# Editing a nanobody against an archaeal HxlR-type protein

The target is an HxlR-type helix-turn-helix domain-containing protein from Theionarchaea archaeon DG-70. The site combines helical surfaces with neighboring loops, mixing hydrophobic and charged side chains.

Target sequence, possibly a single domain of the protein: MIGNEGEKDGMTGKRNKNFLKLLGSKGTADILLYLEEHGATQHKEFDLPISRFTLDERLRQLLKFGLITHRLTRENVKKEWYEITDAGRKTVKHLKRLIEISAPTKAGREDE

Starting nanobody sequence: QVQLQESGGGLVQAGGSLRLTCALSERNPRIKTYGWFRQPPGKEREFVASLITSFEITHYTDSVKGRFTISRDNAENTLYLQMNSLKTEDTAVYYCAASRWVLAIDESDFAYWGQGTQVTVSS

This is the structural model for those sequences.
């Protein structure tokens, strides 16, 4: 096998960069928190201030990194929905901690 | 539609304190971030403080850290800005604002705005 390791290292580095870009992108935290609060959510049910194109792009990225799942059933009525994964829940928890680190000391509250 | 109304502004001596109040017309669970902005005389409106409701995290612009405290009372649908150790540089029209974005910092992220209340700090 020739040249495969170099491409994988470059793709891994780009994947990590793209993951960090996703975490900082507008709408990412909003979608993950929405799913954490409301549970399984159909595409049309997202009540967020996100354009349709932005929502589609974020959902695609979140799926790619395994932070959400998209399910489809074909019983009598076609149903689809998104759910947050364990990795998605962990991501929200770590995002909160990272944002807390960036915040100045808060009045009346001790850092833990 | 949520409507915001500031009150509590006025004239105060340097070193003094004021508490601004922002009354919200209704409880709106879609609001994820509350903020205070100010417009000093002859300057553009600038960020003062924010409160991210889901994380309960506050942010402050550097010039007010340790002097100002943003807080809210869900039972009263009220946002507060406690301003201590006021300086003449704090003279501005203060606006409360609300956003449906979790990480809202820029003015463009805030869709709901109050009318503003004047704060004047005299030396």

All structures and binding outcomes here were predicted by computation, and none came from an assay. Residues are numbered sequentially along each chain, without an antibody numbering scheme.

The starting nanobody used all three of its binding loops (CDRs). In CDR1, Arg30 and Lys32 formed salt bridges with target Asp47 and Glu37, respectively. In CDR2, Phe55 and Ile57 lay against the target helix carrying Ile99. CDR3 stretched from target Asp47 and Pro49 across Lys26 and Asp30 to Ile99. Each mutant was built on and compared with the reference, meaning the best design so far, initially this nanobody.

## F55I/E56R/H59L

Once F55I/E56R/H59L was made in CDR2, the predicted interaction with the target was undermined. Binder Phe55 had rested against target Leu33, Val92, Lys96 and Ile99, and His59 against target Ala103, while Glu56 had no lasting partner. The mutant could not be placed reliably, so its contacts were unknown. Isoleucine may have covered the hydrophobic patch less well than a ring, but the three edits could not be separated.

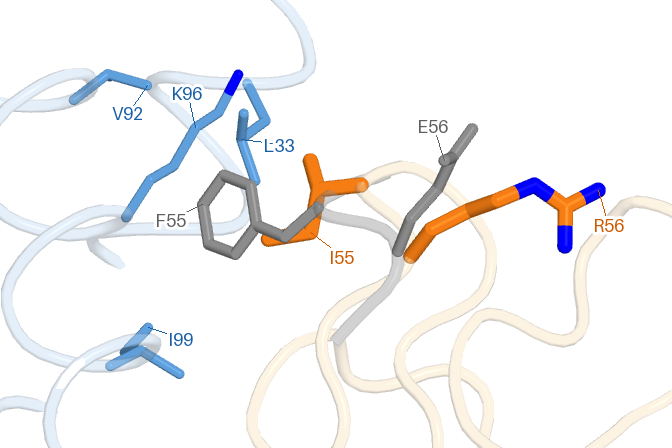
F55I and E56R are shown with target Leu33, Val92, Lys96 and Ile99, with old side chains gray, new ones orange and target residues blue. Dashes in these pictures mark polar contacts in a single prediction; the discussion ignores those that don't recur across predictions.

## F55L/I57T/V102L

Applied to the reference, F55L/I57T/V102L strongly disfavored predicted binding. Besides removing the Phe55 ring, it replaced Ile57, which had touched target Ile99 and Glu100, and CDR3 Val102, which had sat against target Asp30 and Leu33 with its backbone hydrogen-bonded to Asp30. No dependable arrangement emerged. Lost hydrophobic surface in CDR2 and crowding by the larger Leu102 were both plausible causes.

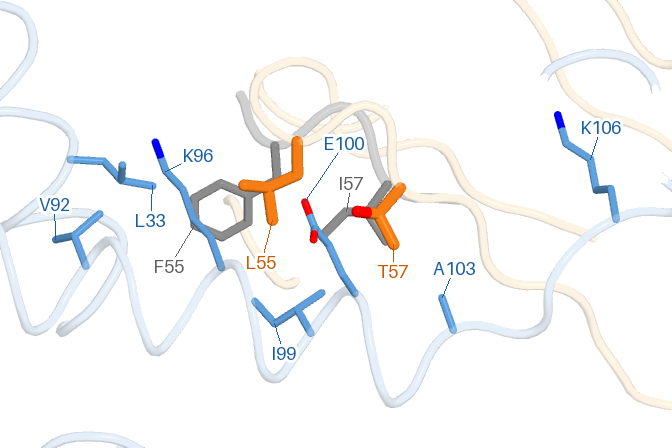
F55L and I57T are shown with target Leu33, Val92, Lys96, Ile99 and Glu100.

## K32R/F55W/T58I

Relative to the reference, K32R/F55W/T58I made the modelled interaction stronger. Binder Arg32 kept the salt bridge to target Glu37. Trp55 still met target Leu33 and Lys96, but touched Leu95 in place of Val92 and Ile99. Binder position 58 only grazed the target before and after. The broader indole ring may have suited the helical surface, or arginine may have paired better with the acid, though no edit was isolated. This mutant became the reference.

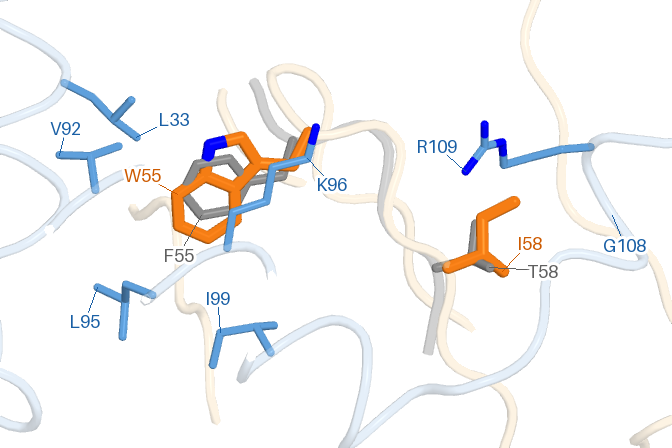
F55W and T58I are shown with target Leu33, Val92, Leu95, Lys96 and Ile99.

## I57R

The binder was next modified through I57R, and its predicted affinity fell sharply. Ile57 in CDR2 had leaned on target Ile99 and Glu100, whereas the arginine mutant had no trustworthy placement. A nearby glutamate can make a positive charge look attractive, but the position probably depended more on compact, nonpolar packing.

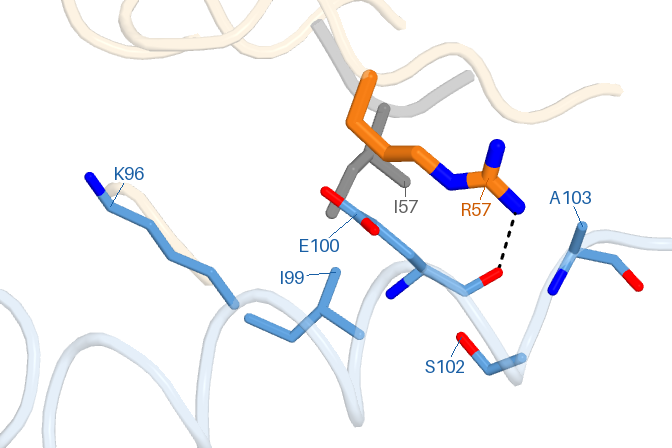
I57R is shown with target Lys96, Ile99, Glu100, Ser102 and Ala103.

## I57K

Once I57K was made, the computed interaction was severely undermined. Again, no reliable model showed what replaced the contacts with target Ile99 and Glu100. Like arginine, lysine is long, flexible and costly to strip of water, and either might have been repelled by target Lys96. The reference kept Ile57.

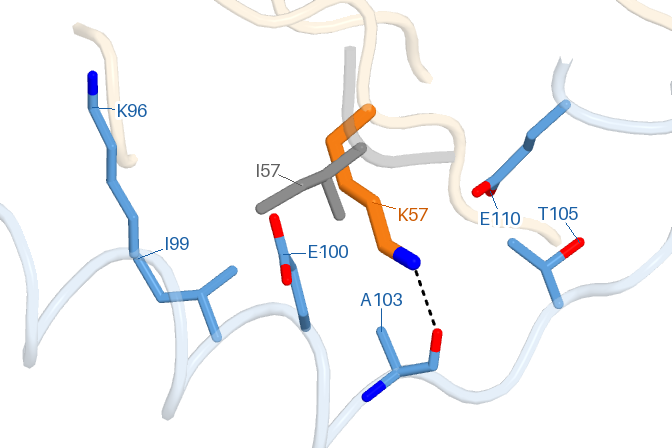
I57K is shown with target Lys96, Ile99, Glu100 and Ala103.

## W101Y

Applied to the reference, W101Y favored predicted binding. Trp101 in CDR3 had contacted target Lys26, Asp30, Pro49 and Ile50. Tyrosine gave up the Asp30 contact, kept the others and added a hydrogen bond to the backbone of Pro49. The gain probably came from combining a ring with a well-placed hydroxyl. Tyr101 was carried forward.

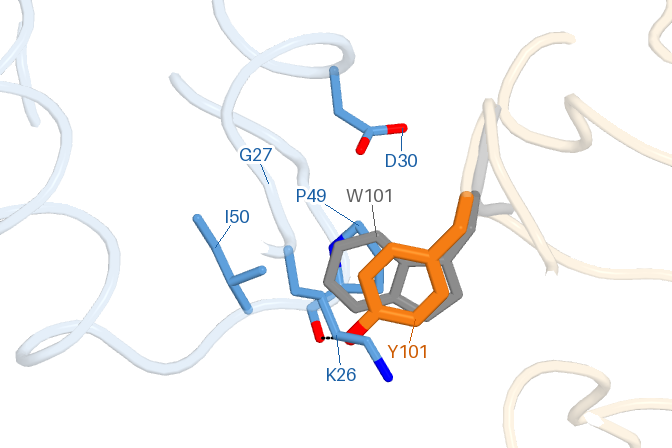
W101Y is shown with target Lys26, Gly27, Asp30, Pro49 and Ile50.

## T33V/S54K

Relative to the reference, T33V/S54K made the predicted interaction stronger. In CDR2, Ser54 had only brushed target Leu33, while Lys54 lay against it and formed a salt bridge with target Glu37. Lysine offers a hydrocarbon stem and a charged tip, a good match for that pair. Binder position 33 in CDR1 made no persistent contact in either form, although an indirect effect remained possible. Binder Arg32 also gained contact with target Leu33, and Leu103 with target Ala29. Both edits entered the reference.

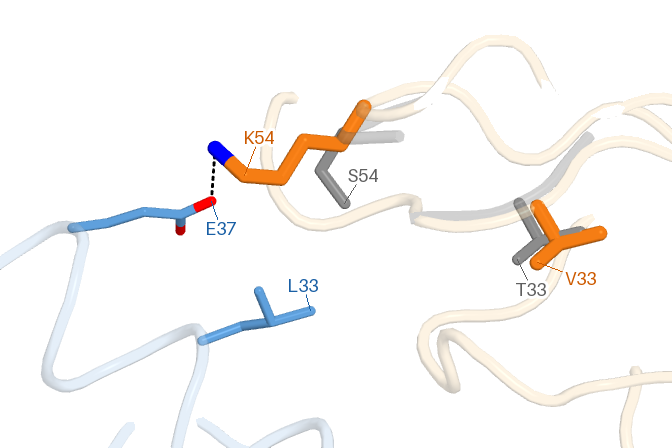
S54K and T33V are shown with target Leu33 and Glu37.

## K54A/Y101W

With the binder modified through K54A/Y101W, its expected affinity fell. Ala54 no longer reached target Leu33 or Glu37. Trp101 touched target Lys26, Gly27, Pro49 and Ile50 but lacked tyrosine's hydrogen bond. These losses apparently outweighed new packing by binder Trp55 on target Ile99 and by Val102 on target Asp30.

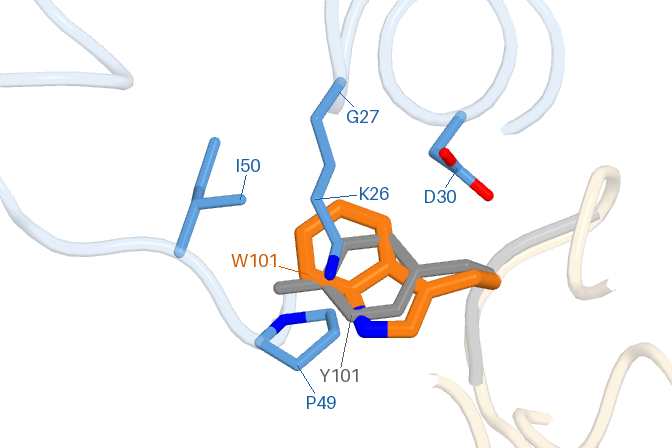
Y101W is shown with target Lys26, Gly27, Asp30, Pro49 and Ile50.

## R32H/K54Y/Y101D

Once R32H/K54Y/Y101D was made, the predicted interaction was greatly weakened. Binder Arg32 and Lys54 had paired with target Glu37, and their replacements would be largely uncharged. Asp101 removed the ring beside target Pro49 and may have brought a negative charge close to target Asp30. Poorer charge matching was a reasonable explanation, but the mutant's position was too uncertain to confirm it.

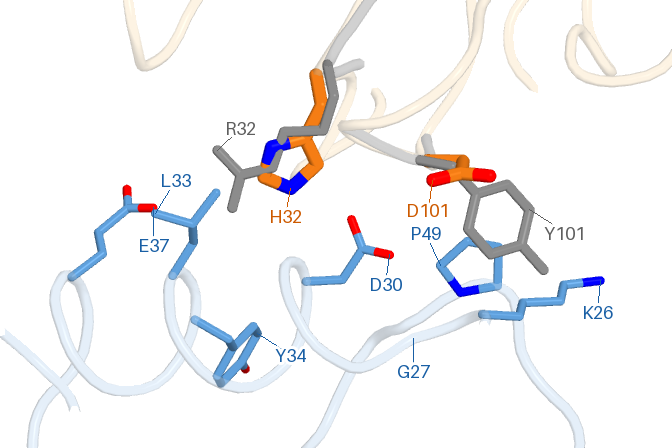
Y101D and R32H are shown with target Lys26, Asp30, Leu33, Glu37 and Pro49.

## N28D/T53I/Y101S

Applied to the reference, N28D/T53I/Y101S was predicted to leave binding about the same. Binder positions 28 in CDR1 and 53 in CDR2 had no stable contacts before or after. Ser101 lost tyrosine's contacts but hydrogen-bonded to target Asp30. Meanwhile, binder Trp55 gained packing against target Ile99, and Arg30 lost its packing against target Asp47. A ring at position 101 thus seemed dispensable in this combination, perhaps because the new hydrogen bond compensated. The reference was retained.

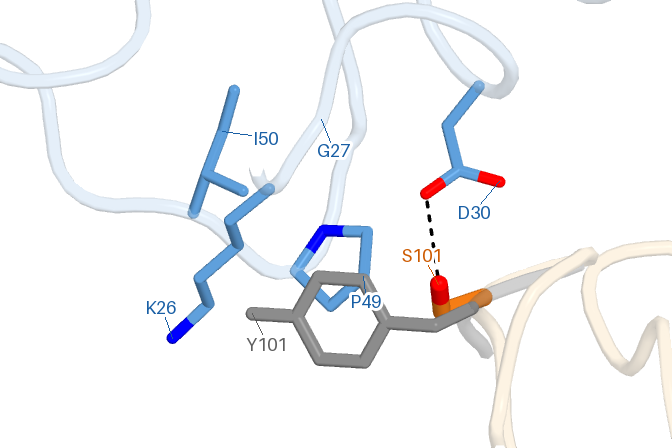
Y101S is shown with target Lys26, Gly27, Asp30, Pro49 and Ile50.

## H59D/R100Y/Y101V

Relative to the reference, H59D/R100Y/Y101V made the computed interaction far weaker. Arg100 in CDR3 had run along target Asp47, Leu48 and Pro49, holding Asp47 through a salt bridge and a hydrogen bond to its backbone. Tyrosine could not supply that charge, Val101 lacked a hydroxyl, and Asp59 put an acid where histidine had met target Ala103. The complex could not be modelled with confidence, and any of these edits might have contributed.

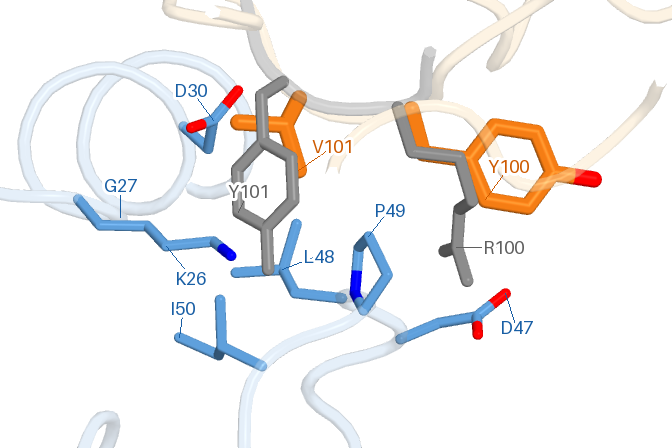
Y101V and R100Y are shown with target Lys26, Asp30, Asp47, Leu48, Pro49 and Ile50.

## Y101K

When the binder was modified through Y101K, its predicted affinity fell. Lys101 still touched target Pro49 but lost the hydrogen bond to it, along with packing against target Lys26 and Ile50. Its positive charge also sat near that of Lys26, so repulsion probably added to the cost. Elsewhere, binder Arg32 lost contact with target Leu33.

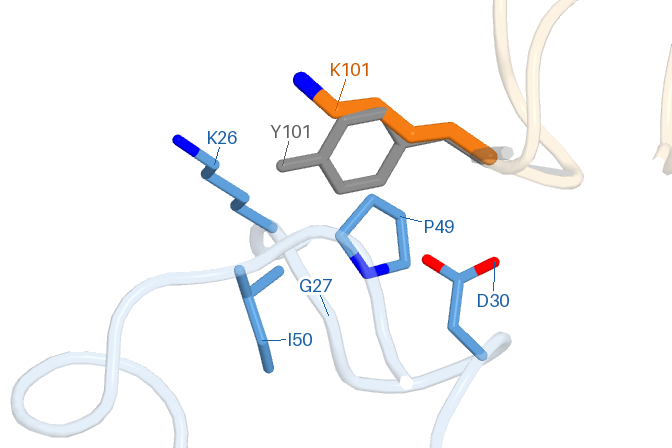
Y101K is shown with target Lys26, Gly27, Asp30, Pro49 and Ile50.

## D106R

Once D106R was made, the modelled interaction was preserved at about the reference level. Neither side chain at this CDR3 position engaged the target steadily, which likely explained why a charge reversal was tolerated. A new hydrogen bond between binder His59 and target Ser102 brought no clear benefit, and the edit was not kept.

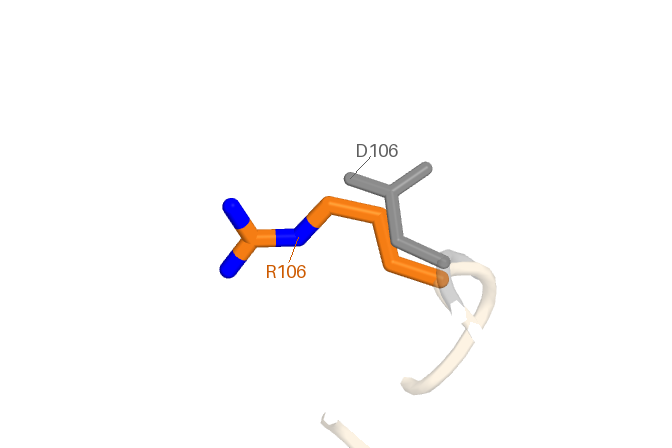
D106R is shown with no target residue near enough to draw.

## R32L/Y101F/L103G

Applied to the reference, R32L/Y101F/L103G heavily disfavored predicted binding. Leu32 lost arginine's contacts with target Leu33 and Glu37 and merely skimmed Asp30. The unedited binder Lys54 also lost its salt bridge to Glu37. Phe101 preserved the ring contacts without the hydrogen bond, and Gly103 in CDR3 gave up leucine's packing against target Ala29 and Ile99. Although binder His59 gained a hydrogen bond to target Ser102, the combined polar and hydrophobic losses presumably dominated.

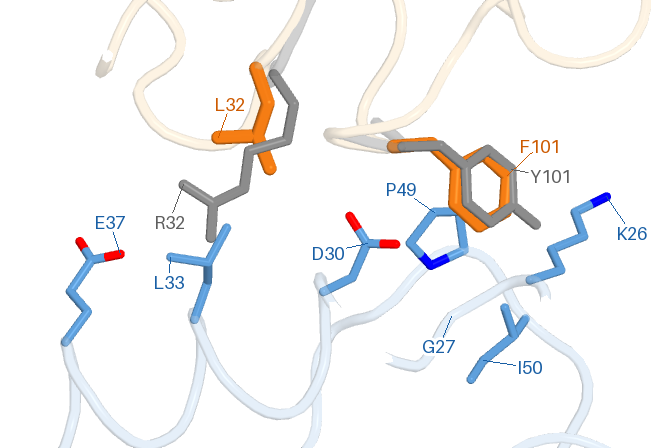
Y101F and R32L are shown with target Lys26, Asp30, Leu33, Glu37, Pro49 and Ile50.

## E107A

Relative to the reference, E107A made the predicted interaction neither clearly stronger nor weaker. This CDR3 position had no regular target partner as glutamate or alanine, so trimming it probably removed little of value. The hydrogen bond from binder His59 to target Ser102 appeared again, and the reference stayed unchanged.

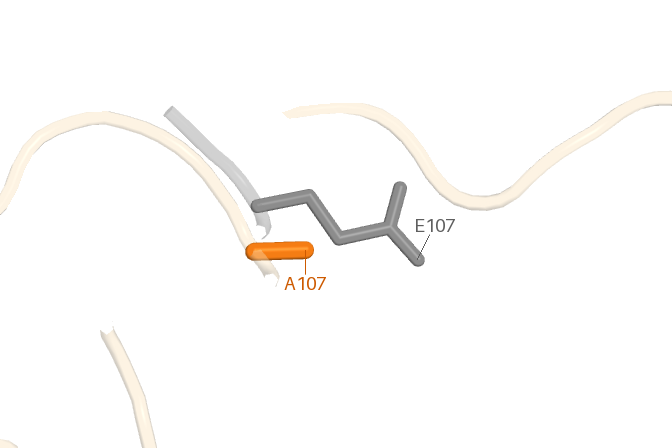
E107A is shown with no target residue within drawing distance.

## I57Y/I58V/Y101G

With the binder modified through I57Y/I58V/Y101G, its computed affinity dropped steeply. Tyr57 kept isoleucine's partners, added target Lys96 and Lys106, and hydrogen-bonded to Glu100. Val58, at a previously marginal position, lay along target Thr105 to Ala107. The backbones of binder Val58 and Glu56 bonded to that stretch, and Trp55 reached target Ile99.

In contrast, Gly101 kept only faint contact with target Asp30 and Pro49, and binder Arg32 left target Leu33. The CDR2 gains did not explain the result. Losing tyrosine and loosening CDR3 with glycine may have outweighed them, a reminder that added contacts need not improve a design.

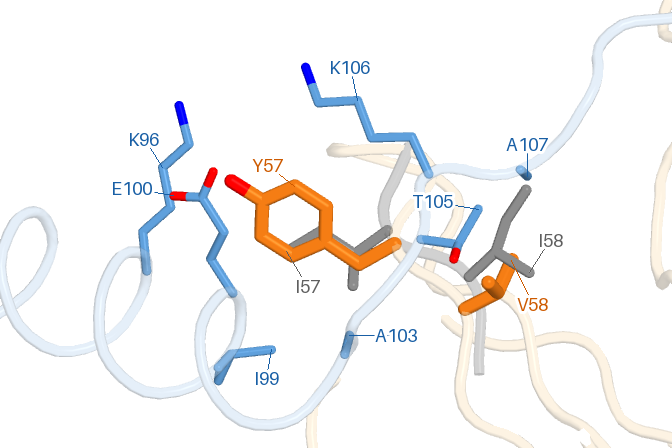
I57Y and I58V are shown with target Lys96, Ile99, Glu100, Thr105, Lys106 and Ala107.

## R30M/I57L/L103K

Once R30M/I57L/L103K was made, the predicted interaction was badly undermined. Met30 could not reproduce arginine's salt bridge with target Asp47, Leu57 changed the branching beside target Ile99, and Lys103 introduced a charge where leucine had met the nonpolar target residues Ala29 and Ile99. Each was a plausible cost, but no convincing bound arrangement was found and no edit was isolated.

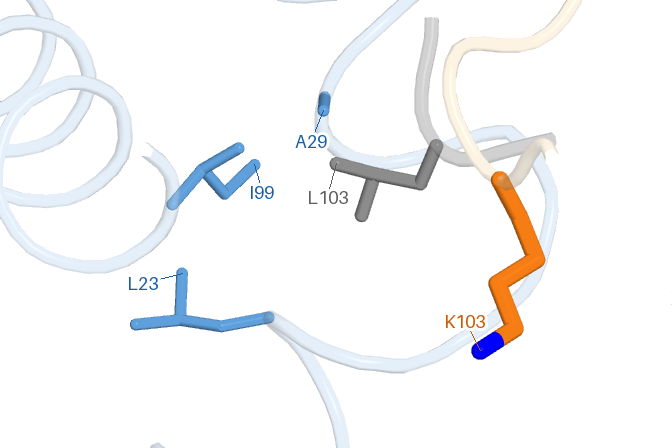
L103K is shown with target Leu23, Ala29 and Ile99, with the mutant overlaid on the reference's pose.

## K32R/T33V/S54K/F55W/T58I/W101Y

The best design overall was the reference established by T33V/S54K, which carried these six edits. It was predicted to bind far better than the starting nanobody, and its interface was modelled with confidence.

Final sequence: QVQLQESGGGLVQAGGSLRLTCALSERNPRIRVYGWFRQPPGKEREFVASLITKWEIIHYTDSVKGRFTISRDNAENTLYLQMNSLKTEDTAVYYCAASRYVLAIDESDFAYWGQGTQVTVSS

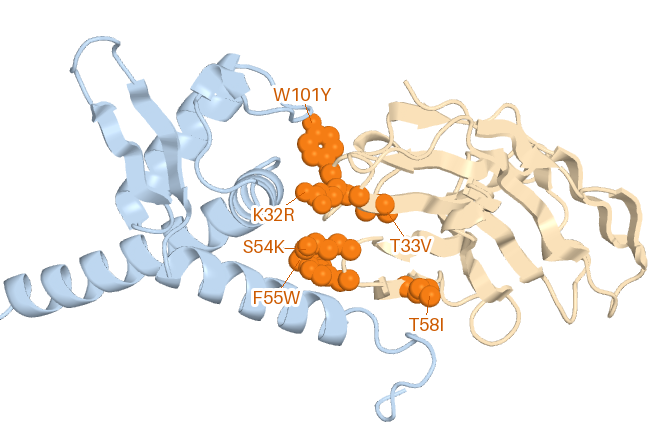
The whole final complex is shown with the target pale blue, the binder pale orange and the side chains that differ from the start as orange spheres.

## What this target wants from a binder

The predictions favored positive side chains facing two of the target's acids: binder Arg32 and Lys54 at Glu37, and binder Arg30 and Arg100 at Asp47. Binder Asp109 supplied the opposite pairing with target Lys26.

Along the helices, they favored hydrophobic packing: a large aromatic at binder position 55 against target Leu33 and Lys96, Ile57 against target Ile99, and aliphatic Val102 and Leu103 around target Ala29. Binder His59 and framework Tyr60 extended the interface to target Ala103 and Thr105. Most of these preferences rested on combined edits or on contacts alone.

The most direct evidence concerned binder positions 57 and 101. At 57, the predictions favored keeping isoleucine and avoiding arginine or lysine. At 101, they favored tyrosine over tryptophan or lysine, while serine was tolerated in one combination, suggesting a preference for an uncharged side chain that hydrogen-bonds to the target. They also disfavored combinations that removed the charges facing target Glu37 or Asp47, or that put glycine or lysine at binder position 103. Edits at binder positions 106 and 107, outside the contact surface, made little predicted difference.